# Editing a minibinder against a phosphate-binding protein

A protein surface that mixes charged and oily side chains sets a binder two tasks: to cover the nonpolar groups, and to leave each charge either a partner or access to water. The site considered here, on a phosphate ABC transporter substrate-binding protein from Alteromonadaceae, posed that problem to a helical minibinder of 75 residues.

Target sequence: MLQLTLLKTMILMGGLSFTTLAISSELVLVVHKDNPTSMLSRSQVIDLYMGKYVAFPDGSKAVPVDIENDLVIRTKFYDSLVGMSLARVNAYWSKVKFSGRARPPTQQKDEKAILAFVKQTENAIAYIHESSVTDDVKVVYRFYE

Starting binder: SDEEIDAMFDLRFAQKRGDPFDFEAFAAVFRAFFAEQGGDPAEAEEILSSLSEEGREQFFDQFFDAYMDYVEANQ

All structures and binding effects described here, however plausible, were computed rather than measured. At the start, the binder met the target through its helices 1 and 4. Each trial edited the best design so far, and edits were carried forward only where stated.

## Trial 1: E72R

Binder Glu72, on helix 4, formed a salt bridge with target Arg88, and E72R reversed its charge. Predicted affinity fell far below that of the starting design. The variant could not be placed reliably on the target, so its contacts were unknown. Repulsion between the two arginines was a likely cause.

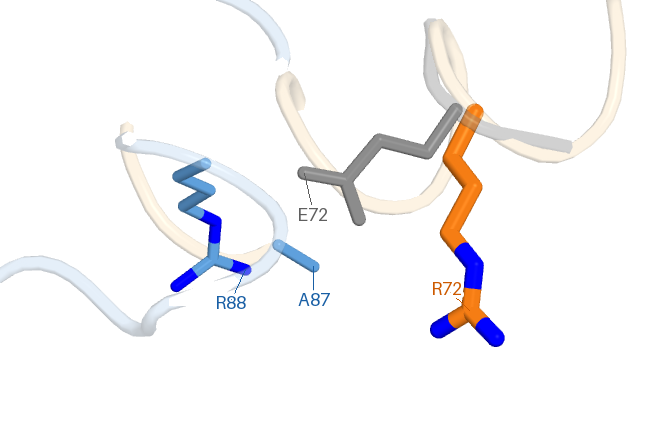
E72R laid onto the earlier pose, with the old side chain gray, the new one orange, and target Ala87 and Arg88 blue. These views use one predicted model apiece and draw its polar contacts as dashes; some don't hold up in repeat predictions, and the text doesn't count them.

## Trial 2: R17V/E72K

Binder Arg17, on helix 1, lay against target Ser43 and paired with Asp47. It became valine, while Glu72, the partner of target Arg88, became lysine. Modeling suggested that R17V/E72K greatly loosened binding relative to the start. Again no dependable arrangement emerged. Both edits removed a complementary charge, and their effects could not be separated.

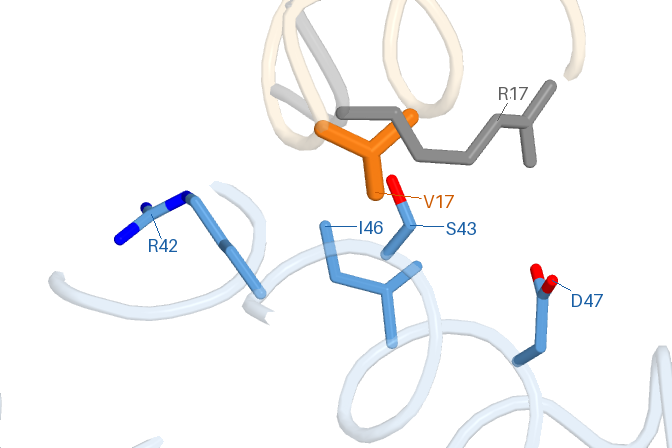
R17V laid onto the earlier pose, near target Arg42, Ser43, Ile46 and Asp47.

## Trial 3: D2F/I5L

On binder helix 1, Asp2 formed a salt bridge with target Lys95, and Ile5 rested against the same lysine. Built from the starting design, D2F/I5L was predicted to be neither stronger nor weaker. Leu5 kept the packing while Phe2 only grazed the lysine, suggesting that this salt bridge was dispensable.

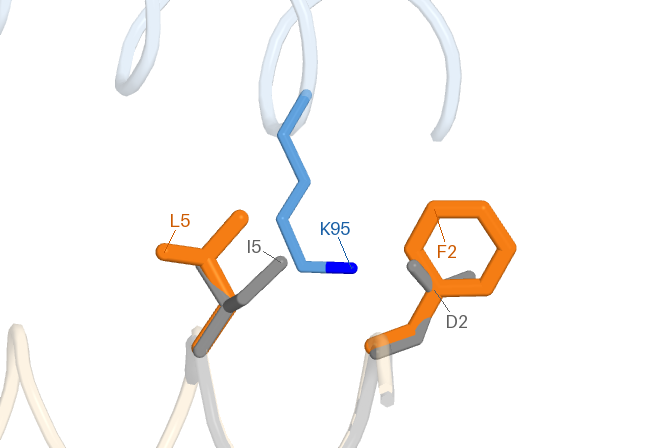
D2F and I5L beside target Lys95.

## Trial 4: K16A/A66I

Binder Lys16 touched target Val82 and made a backbone hydrogen bond to Arg42, while Ala66 on binder helix 4 had no steady contact. K16A/A66I was predicted to bind more favorably than the start and became the best design so far.

Ala16 preserved both interactions, and Ile66 reached target Leu6, Leu7 and Met10. Binder Phe30, Phe33 and Phe34 gained contacts with target Leu7, Gln3 and Lys8, respectively, although binder Arg12 let go of target Val82. The branched isoleucine plausibly helped engage the target's hydrophobic N-terminal helix, but neither edit was tested alone.

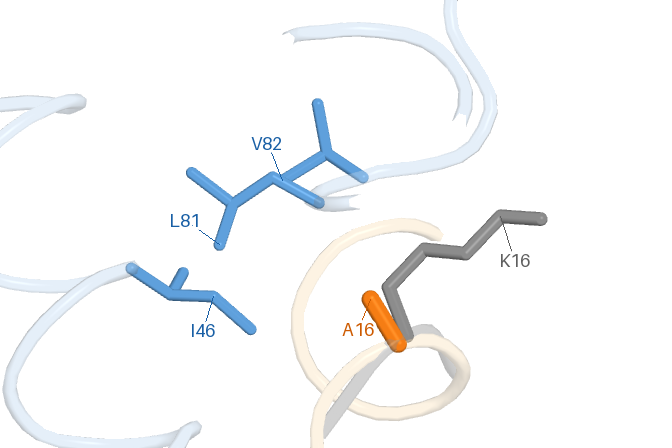
K16A near target Ile46, Leu81 and Val82, with the old binder laid onto the new pose.

## Trial 5: F63Y/F64W

On binder helix 4, Phe63 touched target Leu7, and Phe64 touched target Met84 and Arg88. With F63Y/F64W, predicted affinity diminished versus the best design so far. Both rings kept their partners and Tyr63 added target Met10, but binder Arg17 lost its salt bridge, and the new contacts of Phe30 and Phe33 disappeared. The larger rings may have shifted the binder.

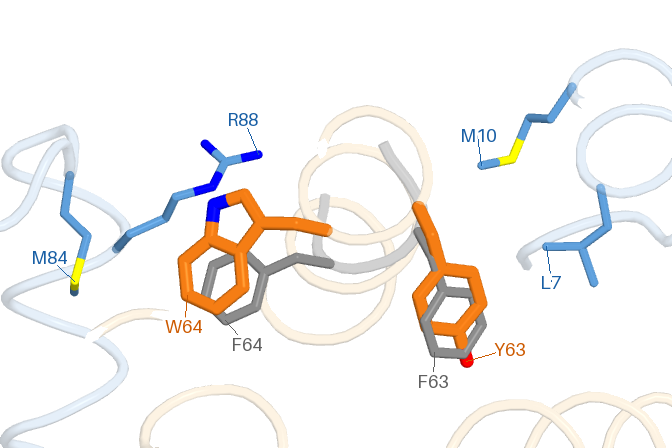
F63Y and F64W with target Leu7, Met10, Met84 and Arg88.

## Trial 6: M68F

Binder Met68, on helix 4, leaned on target Arg88. The modeled complex suggested that M68F left binding essentially unchanged from the best design so far. Phe68 covered the same arginine, so either nonpolar side chain seemed adequate, although contacts with target Arg101 and Lys8 were lost elsewhere.

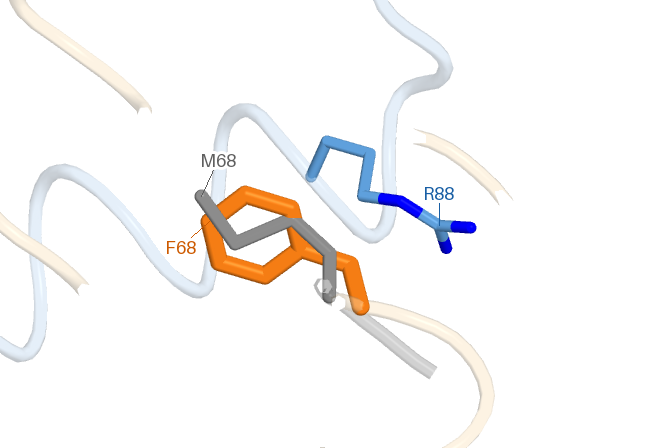
M68F beside target Arg88.

## Trial 7: F13P/E72L

Binder Phe13, on helix 1, nestled among target Met50, Lys52, Val82 and Tyr92, while binder Glu72 paired with target Arg88. Built from the best design so far, F13P/E72L was predicted to be much the weaker binder. No trustworthy complex was obtained. Proline tends to disrupt helices and leucine cannot form a salt bridge, so either could have contributed.

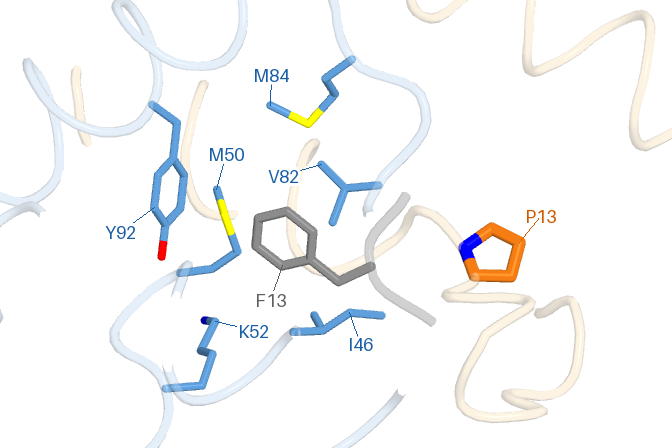
F13P laid onto the earlier pose, among target Met50, Lys52, Val82 and Tyr92.

## Trial 8: F9M

Binder Phe9, on helix 1, lay against target Met84 and Tyr92. For F9M, computed binding was far less favorable than for the best design so far. Met9 touched the same residues, yet contacts with target Asp47, Leu7 and Leu4 were lost elsewhere. A rigid aromatic ring may seat the binder in a way that a flexible chain cannot.

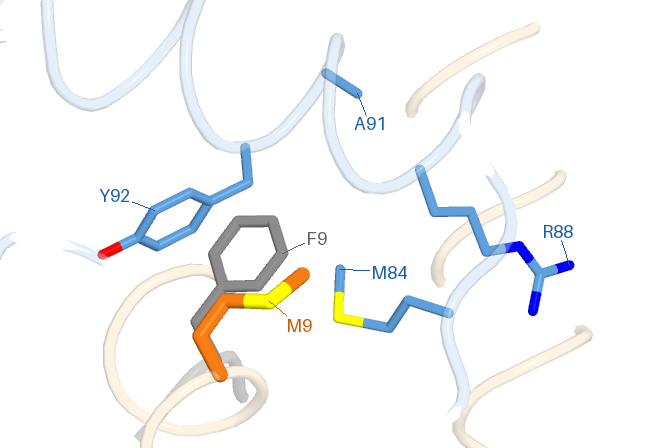
F9M with target Met84, Arg88, Ala91 and Tyr92.

## Trial 9: R12T/F30L

Binder Arg12 touched target Met84, and Phe30 on binder helix 2 touched target Leu7. R12T/F30L lowered predicted affinity relative to the best design so far. Thr12 kept its partner, but Leu30 scarcely reached its own, and a contact with target Lys8 and a backbone hydrogen bond to Arg88 vanished. One or both smaller side chains probably left the interface less well filled.

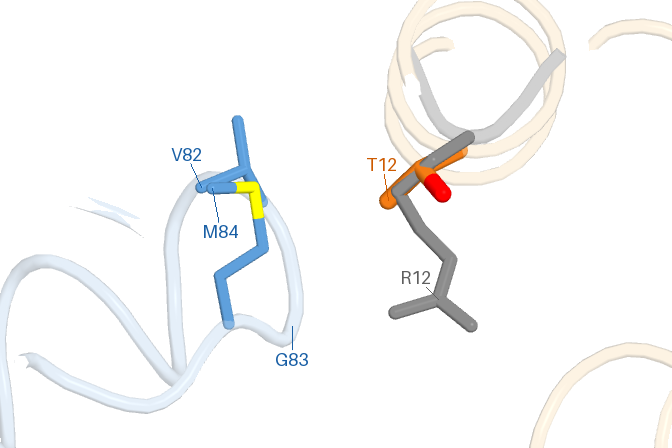
R12T near target Val82, Gly83 and Met84.

## Trial 10: D6M

Binder Asp6, on helix 1, formed salt bridges with target Lys95 and Arg101. Modeling suggested that D6M made little difference against the best design so far. Met6 settled against target Tyr92, and binder Phe9 gained target Ala91. Nonpolar packing may have compensated for the lost charge pairs.

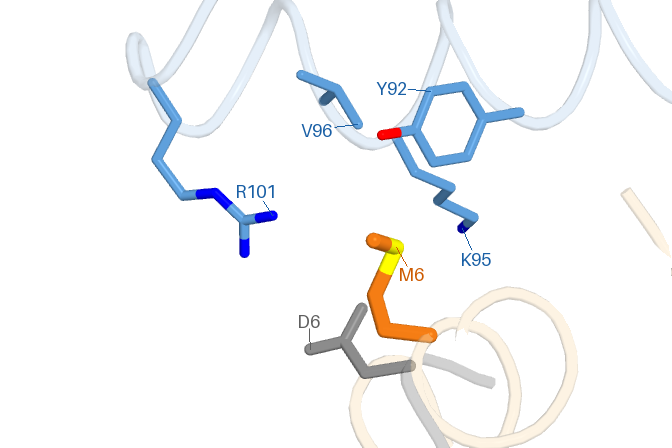
D6M with target Tyr92, Lys95, Val96 and Arg101.

## Trial 11: F13L

F13L replaced the binder ring that touched target Met50, Lys52, Val82 and Tyr92. The variant was predicted to be neither stronger nor weaker than the best design so far. Leu13 retained all those partners except the lysine. A helix-compatible hydrophobic residue apparently sufficed here, even without a ring.

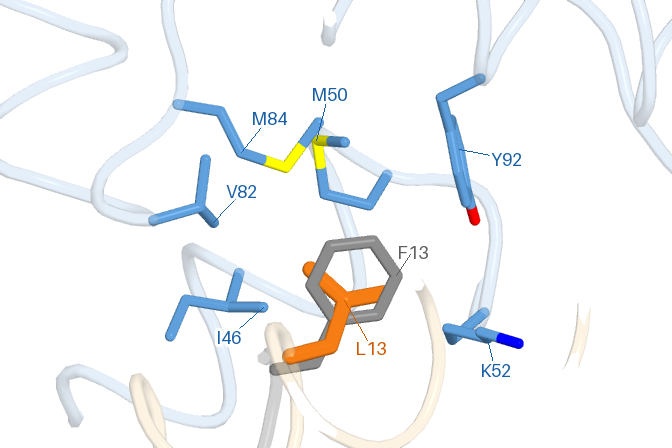
F13L among target Met50, Lys52, Val82 and Tyr92.

## Trial 12: L51T

Binder Leu51 sat in a loop without lasting target contact. L51T was predicted to bind about as favorably as the best design so far. Thr51 also stayed clear of the target, which probably explained the tolerance, although binder Phe59 lost touch with target Met10.

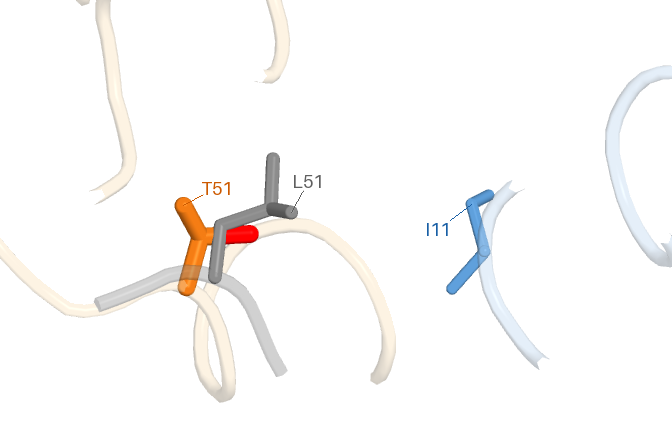
L51T with target Ile11.

## Trial 13: F9Y

F9Y added a hydroxyl to the binder ring resting on target Met84 and Tyr92. Predicted affinity improved over the best design so far, and the edit was carried forward with K16A/A66I. Tyr9 had the same packing partners, so the contacts did not explain the gain, though the result fit the inferred preference for an aromatic ring.

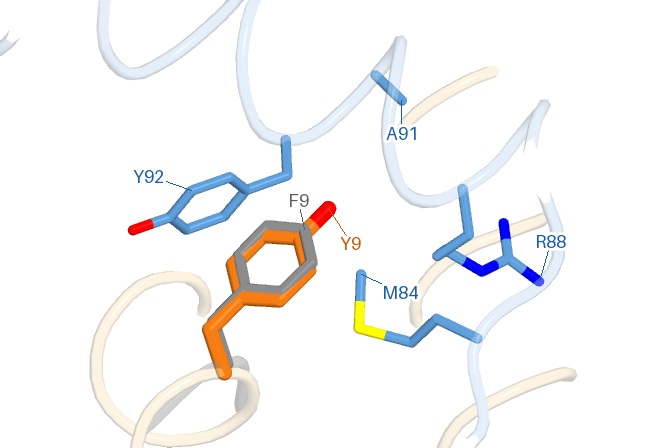
F9Y with target Met84, Arg88, Ala91 and Tyr92.

## Trial 14: F30P/F64L

Binder Phe30 and Phe64 now touched target Leu7 and Arg88, respectively. The modeled complex suggested that F30P/F64L greatly loosened binding versus the best design so far. Neither new residue held a steady contact, and binder Asp65 lost its salt bridge to target Arg88. Lost packing, perhaps with distortion of helix 2 by proline, seemed to outweigh new contacts from binder Tyr9 and Phe63.

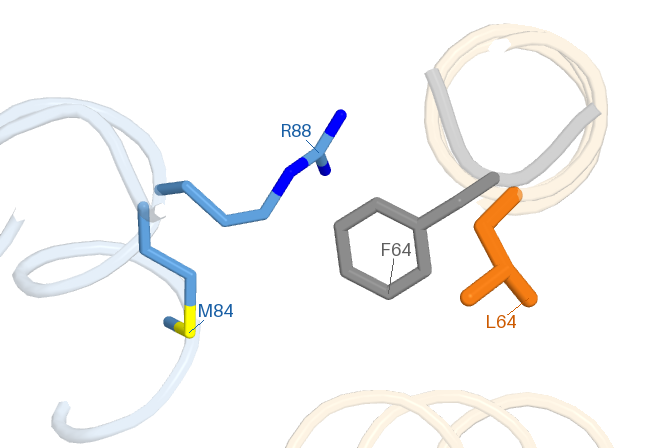
F64L near target Met84 and Arg88.

## Trial 15: I5L

Binder Ile5, which rested on target Lys95, was now edited alone. Built from the best design so far, I5L was predicted to bind about equally well. Leu5 kept the contact, suggesting that side-chain branching mattered little here, although binder Phe64 slipped off target Arg88.

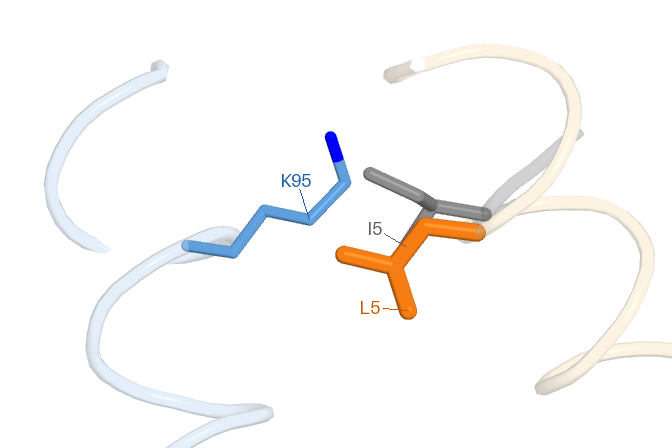
I5L beside target Lys95.

## Trial 16: R17K/A32S

Binder Arg17 touched target Ser43 and Ile46 and paired with Asp47, whereas Ala32 on binder helix 2 had no steady partner. R17K/A32S was predicted to bind more favorably than the best design so far, and both edits were kept. Lys17 preserved the charge and the same contacts, and Ser32 remained off the interface. The contacts revealed neither the reason for the gain nor the edit responsible.

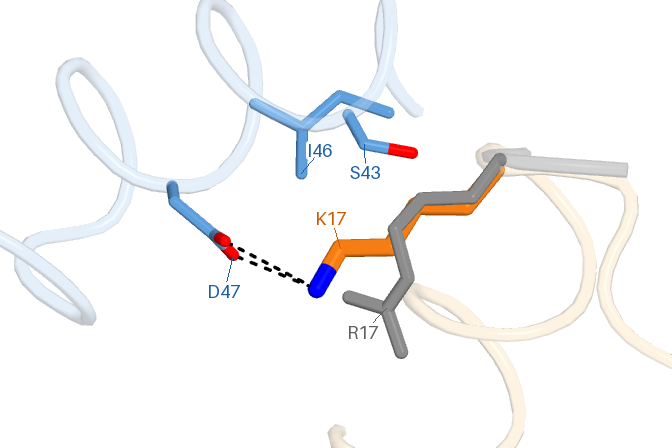
R17K with target Ser43, Ile46 and Asp47.

## Trial 17: D2S

Binder Asp2 now simply lay against target Lys95. With D2S, predicted affinity stayed near that of the best design so far. Ser2 hydrogen-bonded to the lysine, binder Tyr9 bonded to the backbone of target Tyr92, and binder Phe64 reached target Met84. New hydrogen bonds may bring little when they replace bonds to water.

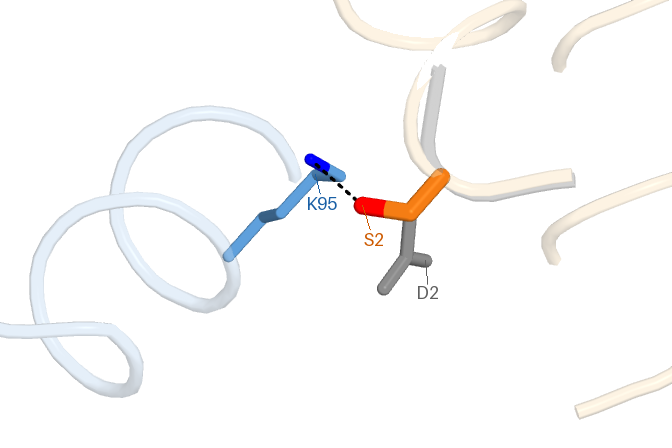
D2S beside target Lys95.

## Trial 18: Y9F/I66F

Binder Tyr9 touched target Met84 and Tyr92, and binder Ile66 touched target Leu6, Leu7 and Met10. Modeling suggested that Y9F/I66F loosened binding relative to the best design so far. Both phenylalanines kept those partners. Binder Phe30 and Phe59 gained target Ile11, while binder Phe33 lost target Gln3. Undoing F9Y plausibly contributed, leaving the effect of I66F uncertain.

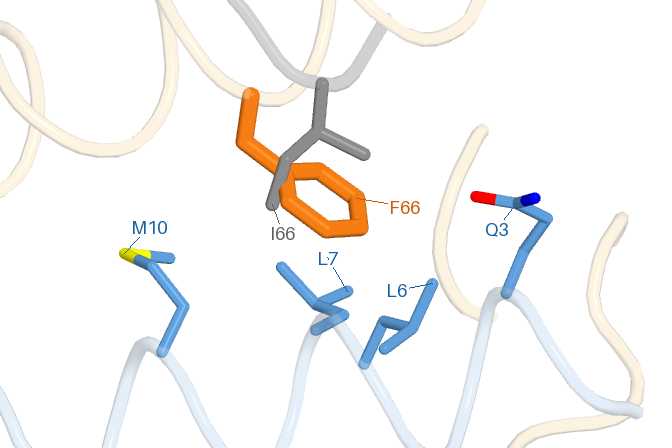
I66F with target Gln3, Leu6, Leu7 and Met10.

## The resulting design: F9Y/K16A/R17K/A32S/A66I

The best design overall came from trial 16. It was predicted to bind far better than the start, with a confidently modeled interface.

Final binder: SDEEIDAMYDLRFAQAKGDPFDFEAFAAVFRSFFAEQGGDPAEAEEILSSLSEEGREQFFDQFFDIYMDYVEANQ

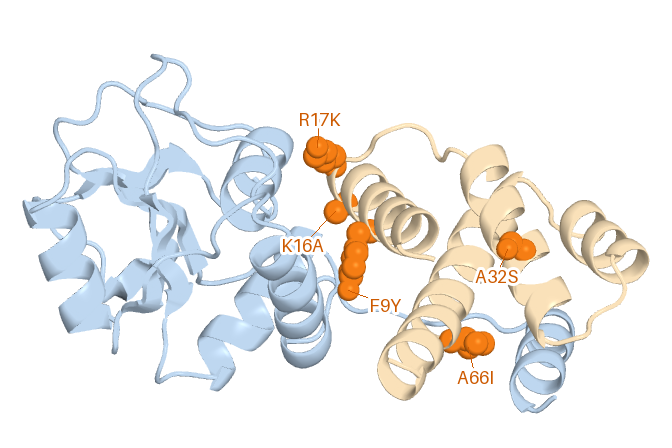
The final complex, with the target pale blue, the binder pale orange and side chains that differ from the start as orange spheres.

## What this target wants from a binder

On binder helix 1, the predictions favored an aromatic residue at position 9, preferably tyrosine, against target Met84 and Tyr92, and phenylalanine or leucine at 13 against target Met50, Val82 and Tyr92. Complementary charges accompanied this packing: a positive residue at binder position 17 for target Asp47, and acids at 65, 69 and 72 around target Arg88.

The favored designs also covered the target's N-terminal helix, especially Leu7, with binder Ile66 and phenylalanines at 30, 33, 34 and 63. Binder positions 2, 5, 6, 51 and 68 tolerated the replacements tried, and alanine sufficed at 16.

The predictions argued most directly against a positive charge at binder position 72 and methionine at 9. Paired edits also cautioned against proline within helices, smaller side chains at 12 and 30 together, and larger rings at 63 and 64 together.